User: The target is a ubiquitin Mut7-C domain-containing protein from Eubacteriales.

Target sequence: MKCCSVRFYAELNDFFPRERRQVAFNHFFSGQPTIKDLIESLGAPHTEVDLILINGESVEFSRRVQNGDRISVYPVFETINISSIIHVRPFGSGGP

Starting minibinder: SLYMREQLKKYVKFLLEAMLGPGKEGAMDYKELNTVVLHLWRKVMPEGTDEKENKKTAKKLSDLIWKFAEENADKDVDYDAGADIVIDKFFN

Predicted complex (target, then binder):
């Protein structure tokens, strides 16, 4: 039986009950799951994830989770999109 | 640019909340902070910016965020106002 510490940040917490929101929690597991499979098994879709840190370092979805890993998961952050000018307003998104 | 400044403020506000807010147990250390800051900076930086310069700029921002968090540990913090302070120092 292996254990890791997992924390989900920002809007990723919307996938979890309040008890698991914005806190690090222990997760017990067996085998050698990829971080992608582990994240999805916890309830967050991998398509909502942008950055994964294990022990302070960025990793790809294929990284296997090891006993004692400290995992932080960050969502796709929304950015201001200037190119989203709508066609019914030809003068740009900030116009009247 | 105003777009870069507004987006960076959103990121800084989030980071201050993560470091100082409720549920800060297991909060990021400096190494994690700098990694996240570099990642977020890459989303708003001008195209073609040199990676050495990206790391230098991210370190500058990380240092400012870290210092603010240290100075305001165990205080009531207005994260929006705190983000303004950090961002003003970053661009000045």
């Amino acid at each position: 039986m292996k254990c890791c510490s997992v924390r989900f940040y920002a809007e990723l917490n919307d996938f979890f009950p309040r008890e698991r929101r914005q806190v690090a929690f222990n997760h017990f597991f067996s085998g050698q799951p990829t971080i992608k499979d582990l994240i999805e098994s916890l309830g967050a879709p991998h398509t909502e994830v942008d950055l994964i840190l294990i022990n302070g370092e960025s990793v790809e979805f294929s990284r296997r989770v090891q006993n004692g890993d400290r995992i932080s998961v960050y969502p796709v952050f929304e950015t201001i999109n200037i190119s989203s000018i709508i066609h019914v307003r030809p003068f740009g998104s900030g116009g009247p | 640019s105003l777009y870069m400044r507004e987006q960076l403020k959103k990121y800084v506000k989030f980071l201050l909340e993560a470091m100082l807010g409720p549920g800060k147990e297991g909060a990021m250390d400096y190494k994690e902070l700098n990694t996240v800051v570099l990642h977020l900076w890459r989303k708003v930086m001008p195209e073609g910016t040199d990676e050495k310069e990206n790391k230098k700029t991210a370190k500058k921002l990380s240092d400012l965020i870290w210092k603010f968090a240290e100075e305001n540990a165990d205080k009531d913090v207005d994260y929006d106002a705190g983000a303004d302070i950090v961002i003003d120092k970053f661009f000045n």

Model: All structures and binding effects discussed here are computed, not measured.

User: What happens with tyrosine in place of the binder's Gly26, Met28 and Glu32?

Model: Predicted binding is much weaker. Tyr26 only grazes the target, and Tyr28 loses methionine's contacts with target Tyr9 and Tyr74. Tyr32 finds new backbone hydrogen bonds, but gives up glutamate's salt bridge to target Arg70 and hydrogen bonds to Ser72 and Tyr74. The starting design remains the incumbent, the basis for further mutations.

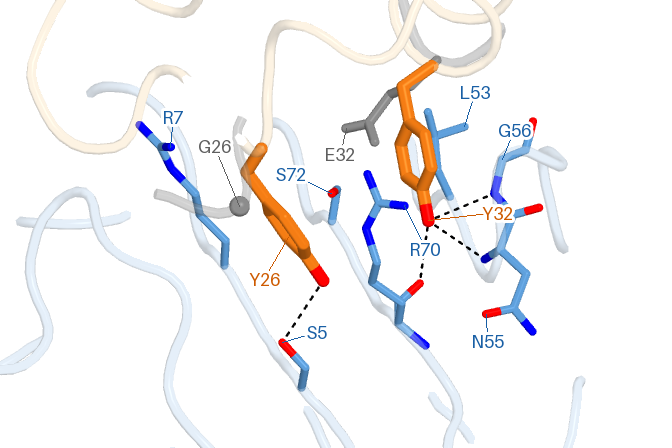
Tyrosine in place of Gly26 and Glu32 near target Arg7, Leu53 and Arg70, with old side chains gray, new ones orange and target residues blue. Dashes in these pictures mark polar contacts in a single prediction; only those that persist from model to model count as bonds in the text.

User: And tyrosine in place of Leu40, in the binder's second helix?

Model: This is predicted to be advantageous, and the candidate becomes the incumbent. Leucine touches target Phe77; tyrosine also reaches Tyr74 and hydrogen-bonds to the Pro75 backbone. A ring tipped with a hydroxyl plausibly suits this aromatic patch with its accessible backbone.

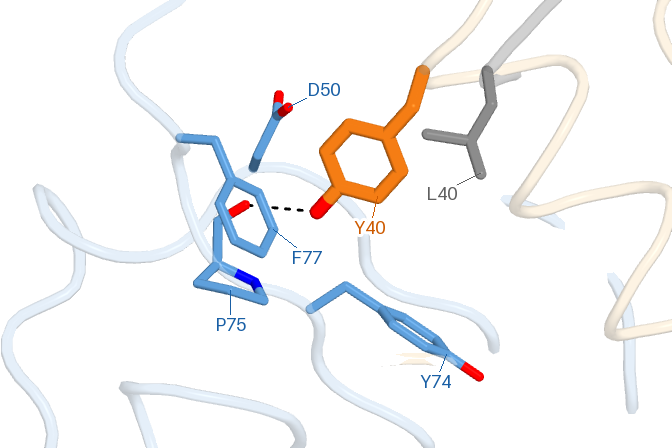
Tyrosine in place of Leu40, with target Tyr74, Pro75 and Phe77.

User: What about phenylalanine in place of Leu2?

Model: Predicted binding is essentially unchanged. Neither side chain, at the start of the first helix, holds a contact with the target. The incumbent keeps leucine.

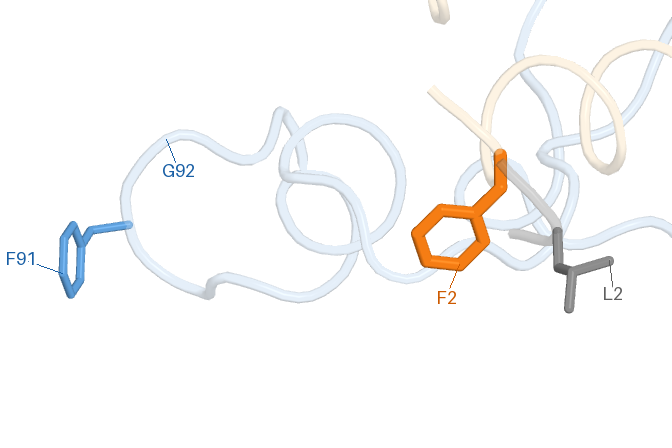
Phenylalanine in place of Leu2, with target Phe91 and Gly92.

User: Arginine in place of Tyr40, with phenylalanine in place of Met45?

Model: This candidate is expected to be a far weaker binder. Arg40 still touches target Phe77 but loses Tyr74 and the Pro75 hydrogen bond, while loop position 45 stays out of contact. A charge may fit the aromatic patch poorly, though neither mutation is isolated.

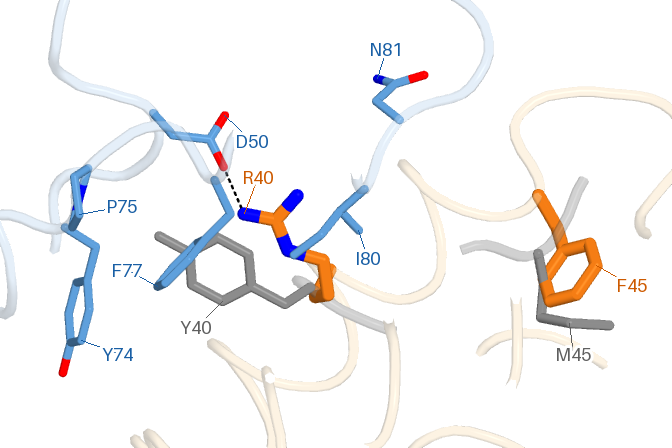
Arginine in place of Tyr40 and phenylalanine in place of Met45, with target Tyr74, Pro75 and Phe77.

User: How does serine in place of Met28 fare alone?

Model: It is predicted to be very damaging. From the loop between the first two helices, methionine lies against target Tyr9 and Tyr74. Serine holds neither, and binder Gly23 loses its backbone hydrogen bond to target Arg7. The long, flexible, nonpolar side chain appears to anchor this loop.

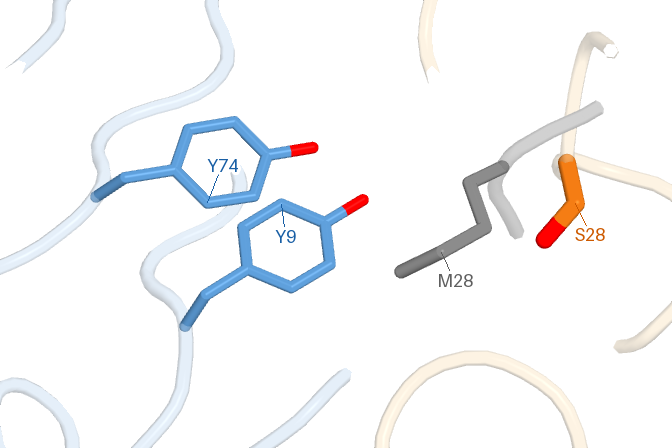
Serine in place of Met28, with target Tyr9 and Tyr74.

User: Suppose we put leucine in place of Ala18, tyrosine in place of His39 and asparagine in place of Pro46?

Model: The combination is computed to be strongly unfavorable. Leu18 keeps target Tyr9, Tyr39 keeps Asp50 and Leu51, and Asn46 adds hydrogen bonds to Asn81 and Ser83. However, binder Met28 loses target Tyr9, and binder Tyr40 loses Tyr74 and Pro75. The bulkier residues may disturb these established contacts.

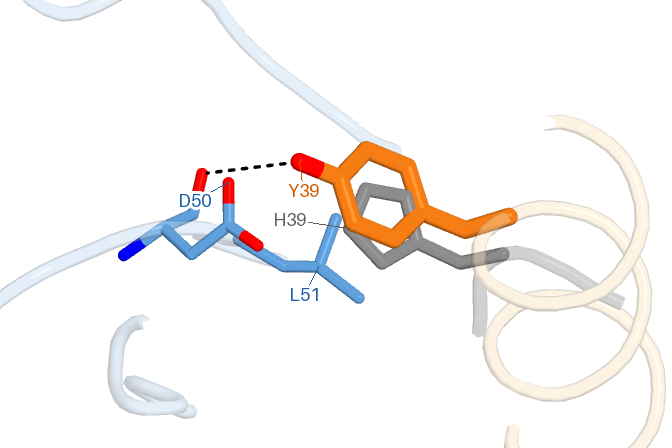
Tyrosine in place of His39, with target Asp50 and Leu51.

User: Tryptophan in place of Tyr11, and lysine in place of Met28?

Model: Predicted binding is far weaker. Trp11 meets target Phe77 as tyrosine does, but Lys28 leaves both target tyrosines, and binder Gly23 releases target Arg7. The resemblance to the serine candidate points toward position 28, without clearing tryptophan.

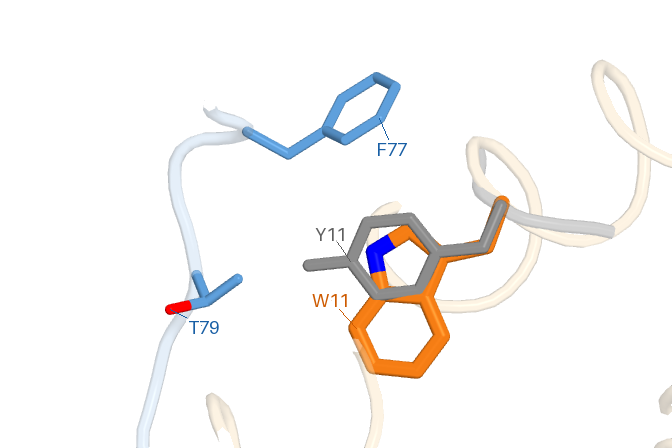
Tryptophan in place of Tyr11, with target Phe77 and Thr79.

User: What about lysine in place of both Glu32 and Val36?

Model: These are predicted to be severely damaging, and the binder cannot be placed reliably, so its new contacts are unknown. In the incumbent, Glu32 hydrogen-bonds to target Ser72 and Tyr74, and Val36 rests against Tyr74. Reversing one charge and adding another at a nonpolar contact probably disrupts that fit.

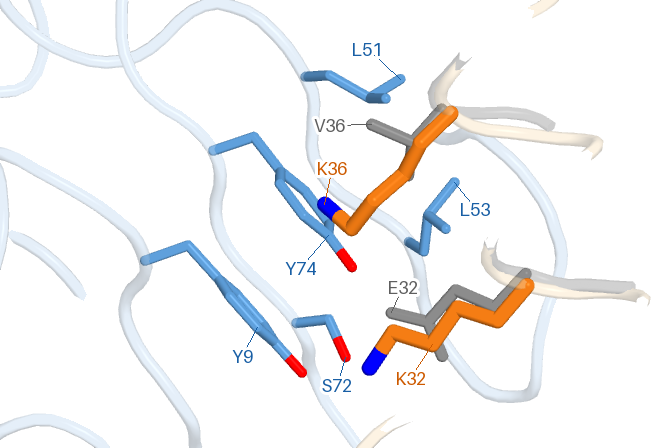
Lysine in place of Glu32 and Val36, laid onto the earlier pose beside target Leu53, Ser72 and Tyr74.

User: Glycine in place of Tyr3, glutamate in place of Phe14 and leucine in place of Tyr40?

Model: A much weaker binder is expected, and its pose moves. Gly3 loses target Ile80, and Leu40 retains only Phe77. Phe14 sits among target Ala10, Tyr74 and Phe77, whereas glutamate just brushes Ala10. Each mutation removes a ring, so the cost cannot be apportioned.

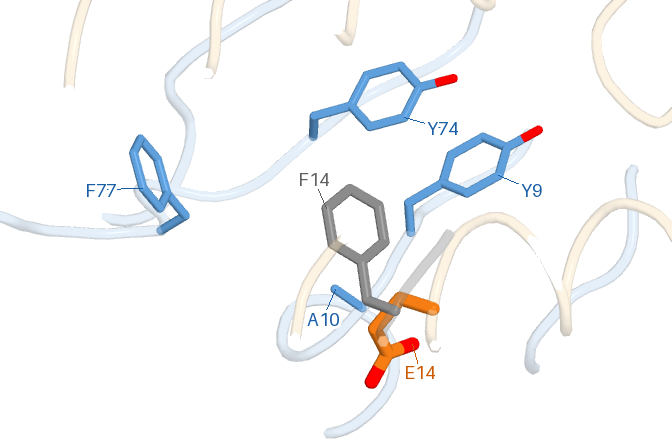
Glutamate in place of Phe14, with target Ala10, Tyr74 and Phe77.

User: And leucine in place of Glu6, with glutamate in place of Gln7?

Model: Predicted binding is stronger, making this the incumbent. Glu6 has no lasting contact and Gln7 only skims target Glu78. Now Leu6 meets target Ile80, while Glu7 touches Thr79 and hydrogen-bonds to the Ile80 backbone. Binder Lys10 also bonds to the target's Glu78 backbone. Together, the mutations seem to fasten the first helix to this loop.

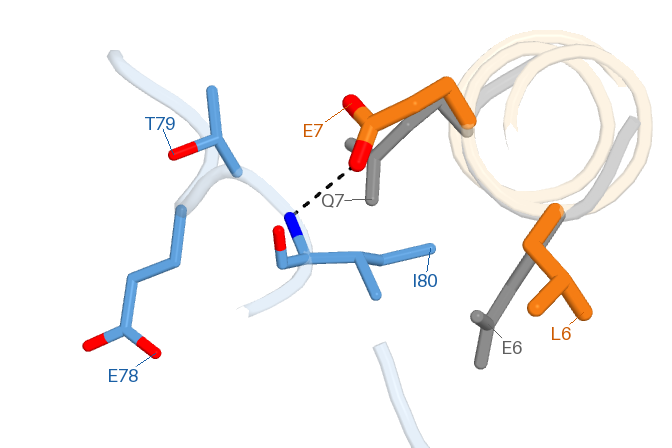
Leucine in place of Glu6 and glutamate in place of Gln7, with target Glu78, Thr79 and Ile80.

User: Glycine in place of Ala27, glutamine in place of Glu32 and alanine in place of Tyr40?

Model: This set is computed to be highly unfavorable. Position 27 stays marginal, Gln32 trades its hydrogen bond with target Tyr74 for one with Arg70, and Ala40 reaches nothing. Binder Leu6 and Glu7 also lose contact with target Ile80 and Thr79, respectively. No single cause is established.

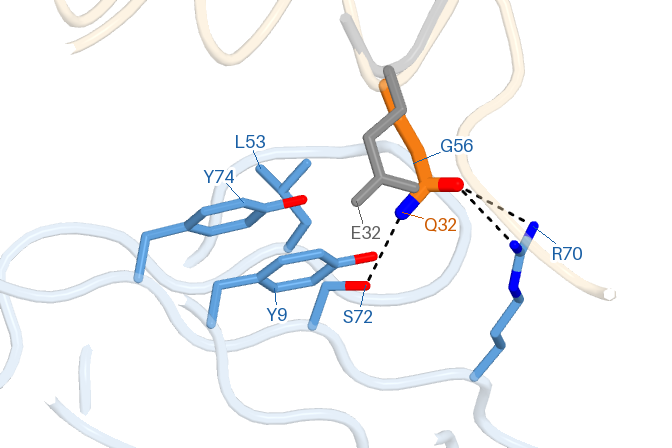
Glutamine in place of Glu32, with target Arg70, Ser72 and Tyr74.

User: How about phenylalanine in place of Leu6?

Model: It is predicted to be tolerated, with no clear gain, so leucine stays. The ring loses target Ile80, while binder Lys10 gains target Phe77. Leucine's contact may therefore be dispensable.

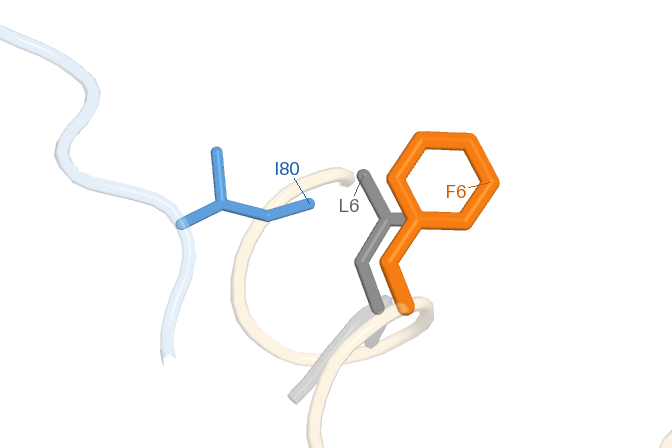
Phenylalanine in place of Leu6, with target Ile80.

User: Tryptophan in place of Phe14, isoleucine in place of Met28 and aspartate in place of Glu32?

Model: Binding is predicted to be much weaker. Trp14 keeps phenylalanine's partners and adds target Tyr9, but branched Ile28 scarcely reaches Tyr9 and Tyr74. Shorter Asp32 forms a salt bridge with target Arg70 and loses the hydrogen bonds to Ser72 and Tyr74. Similar chemistry may not be enough without the same reach.

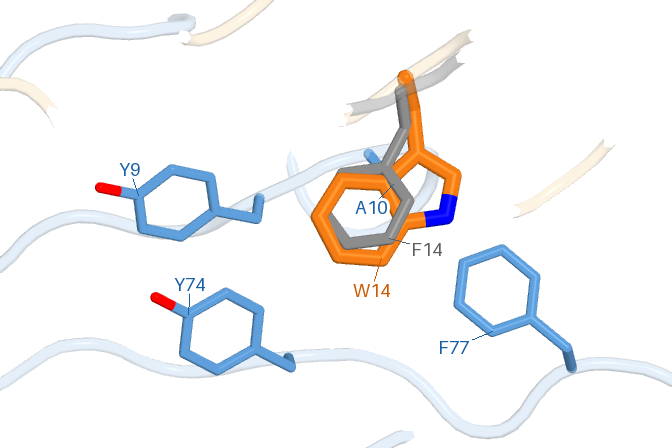
Tryptophan in place of Phe14, with target Tyr9, Ala10, Tyr74 and Phe77.

User: Alanine in place of Val36, and asparagine in place of Gly48?

Model: The pair is predicted to be very damaging. Valine contacts target Leu51 and Tyr74, whereas alanine only grazes Leu51, and the binder shifts. Lost nonpolar bulk is a likely cause, although Asn48, without touching the target, could alter its own loop.

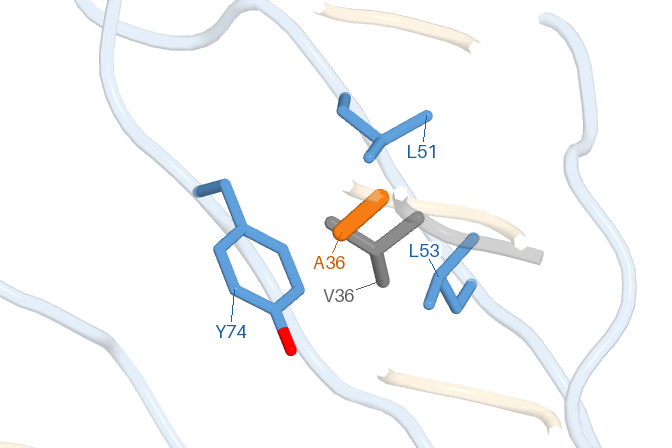
Alanine in place of Val36, with target Leu51, Leu53 and Tyr74.

User: Isoleucine in place of Tyr3, leucine in place of Met19 and asparagine in place of Met45?

Model: This candidate is expected to be a stronger binder and becomes the incumbent. The contacts do not readily explain why. Ile3 touches target Ile82 and Ile85 less than tyrosine does, and positions 19 and 45 remain off the interface. Binder Lys10 gains target Phe77 and binder Phe14 gains Tyr9, but binder Tyr40 loses its contacts.

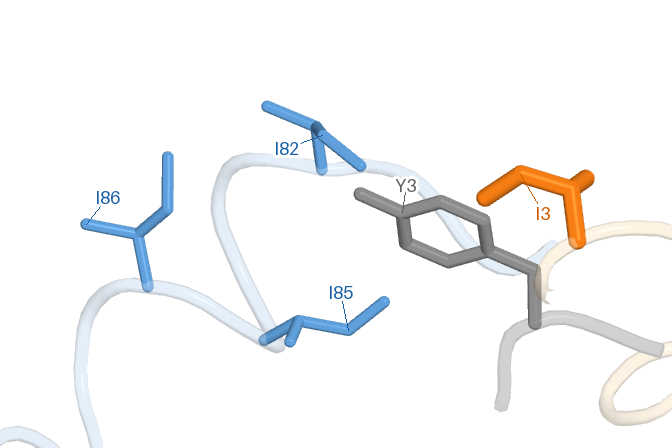
Isoleucine in place of Tyr3, with target Ile82 and Ile85.

User: And glutamate in place of Met28?

Model: Predicted binding is weaker, so methionine stays. Glutamate loses the contacts with target Tyr9 and Tyr74, along with a backbone hydrogen bond to Tyr9. Despite its similar length, a charged side chain seems a poor partner for these rings.

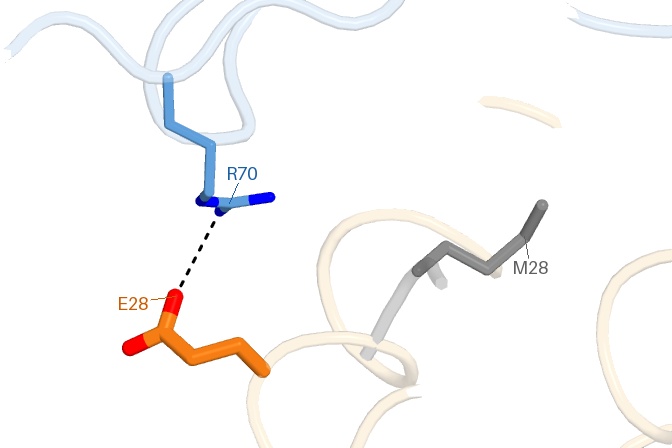
Glutamate in place of Met28, with target Arg70.

User: Which design is best overall, and what does this target want?

Model: The best carries Ile3, Leu6, Glu7, Leu19, Tyr40 and Asn45. Its predicted binding is far stronger than the starting design's, and its modelled interface is confident.

Final sequence: SLIMRLELKKYVKFLLEALLGPGKEGAMDYKELNTVVLHYWRKVNPEGTDEKENKKTAKKLSDLIWKFAEENADKDVDYDAGADIVIDKFFN

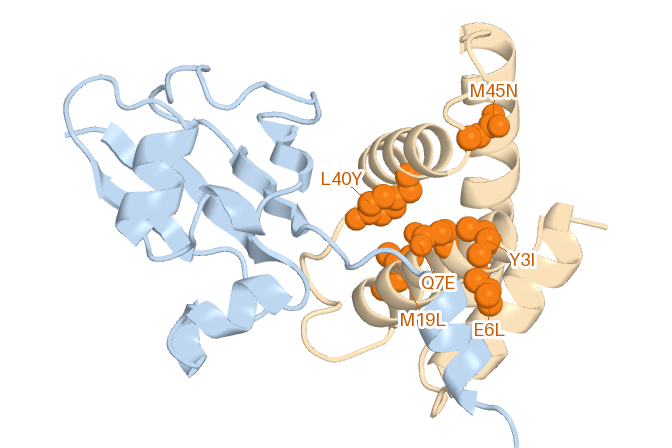
The final complex, with the target pale blue, the binder pale orange and mutated side chains as orange spheres.

The predictions favor nonpolar cover for the target's Tyr9, Tyr74 and Phe77. The clearest case is binder Met28, where serine and glutamate are each unfavorable alone. Aromatic Phe14 and compact Val36 also appear important, though they are only changed in combinations. Tyrosine is favored over leucine at binder position 40, even though its contacts do not persist.

Around this core, the favored design has binder Glu32 bonding to target Ser72 and Tyr74, binder His39 and Lys43 pairing with target Asp50, and binder Glu7 and Lys10 bonding to the target backbone at Ile80 and Glu78. Binder positions 2 and 6 accept either leucine or phenylalanine. The predictions argue against shrinking or charging the nonpolar core, and against trading its contacts for extra hydrogen bonds at the edges.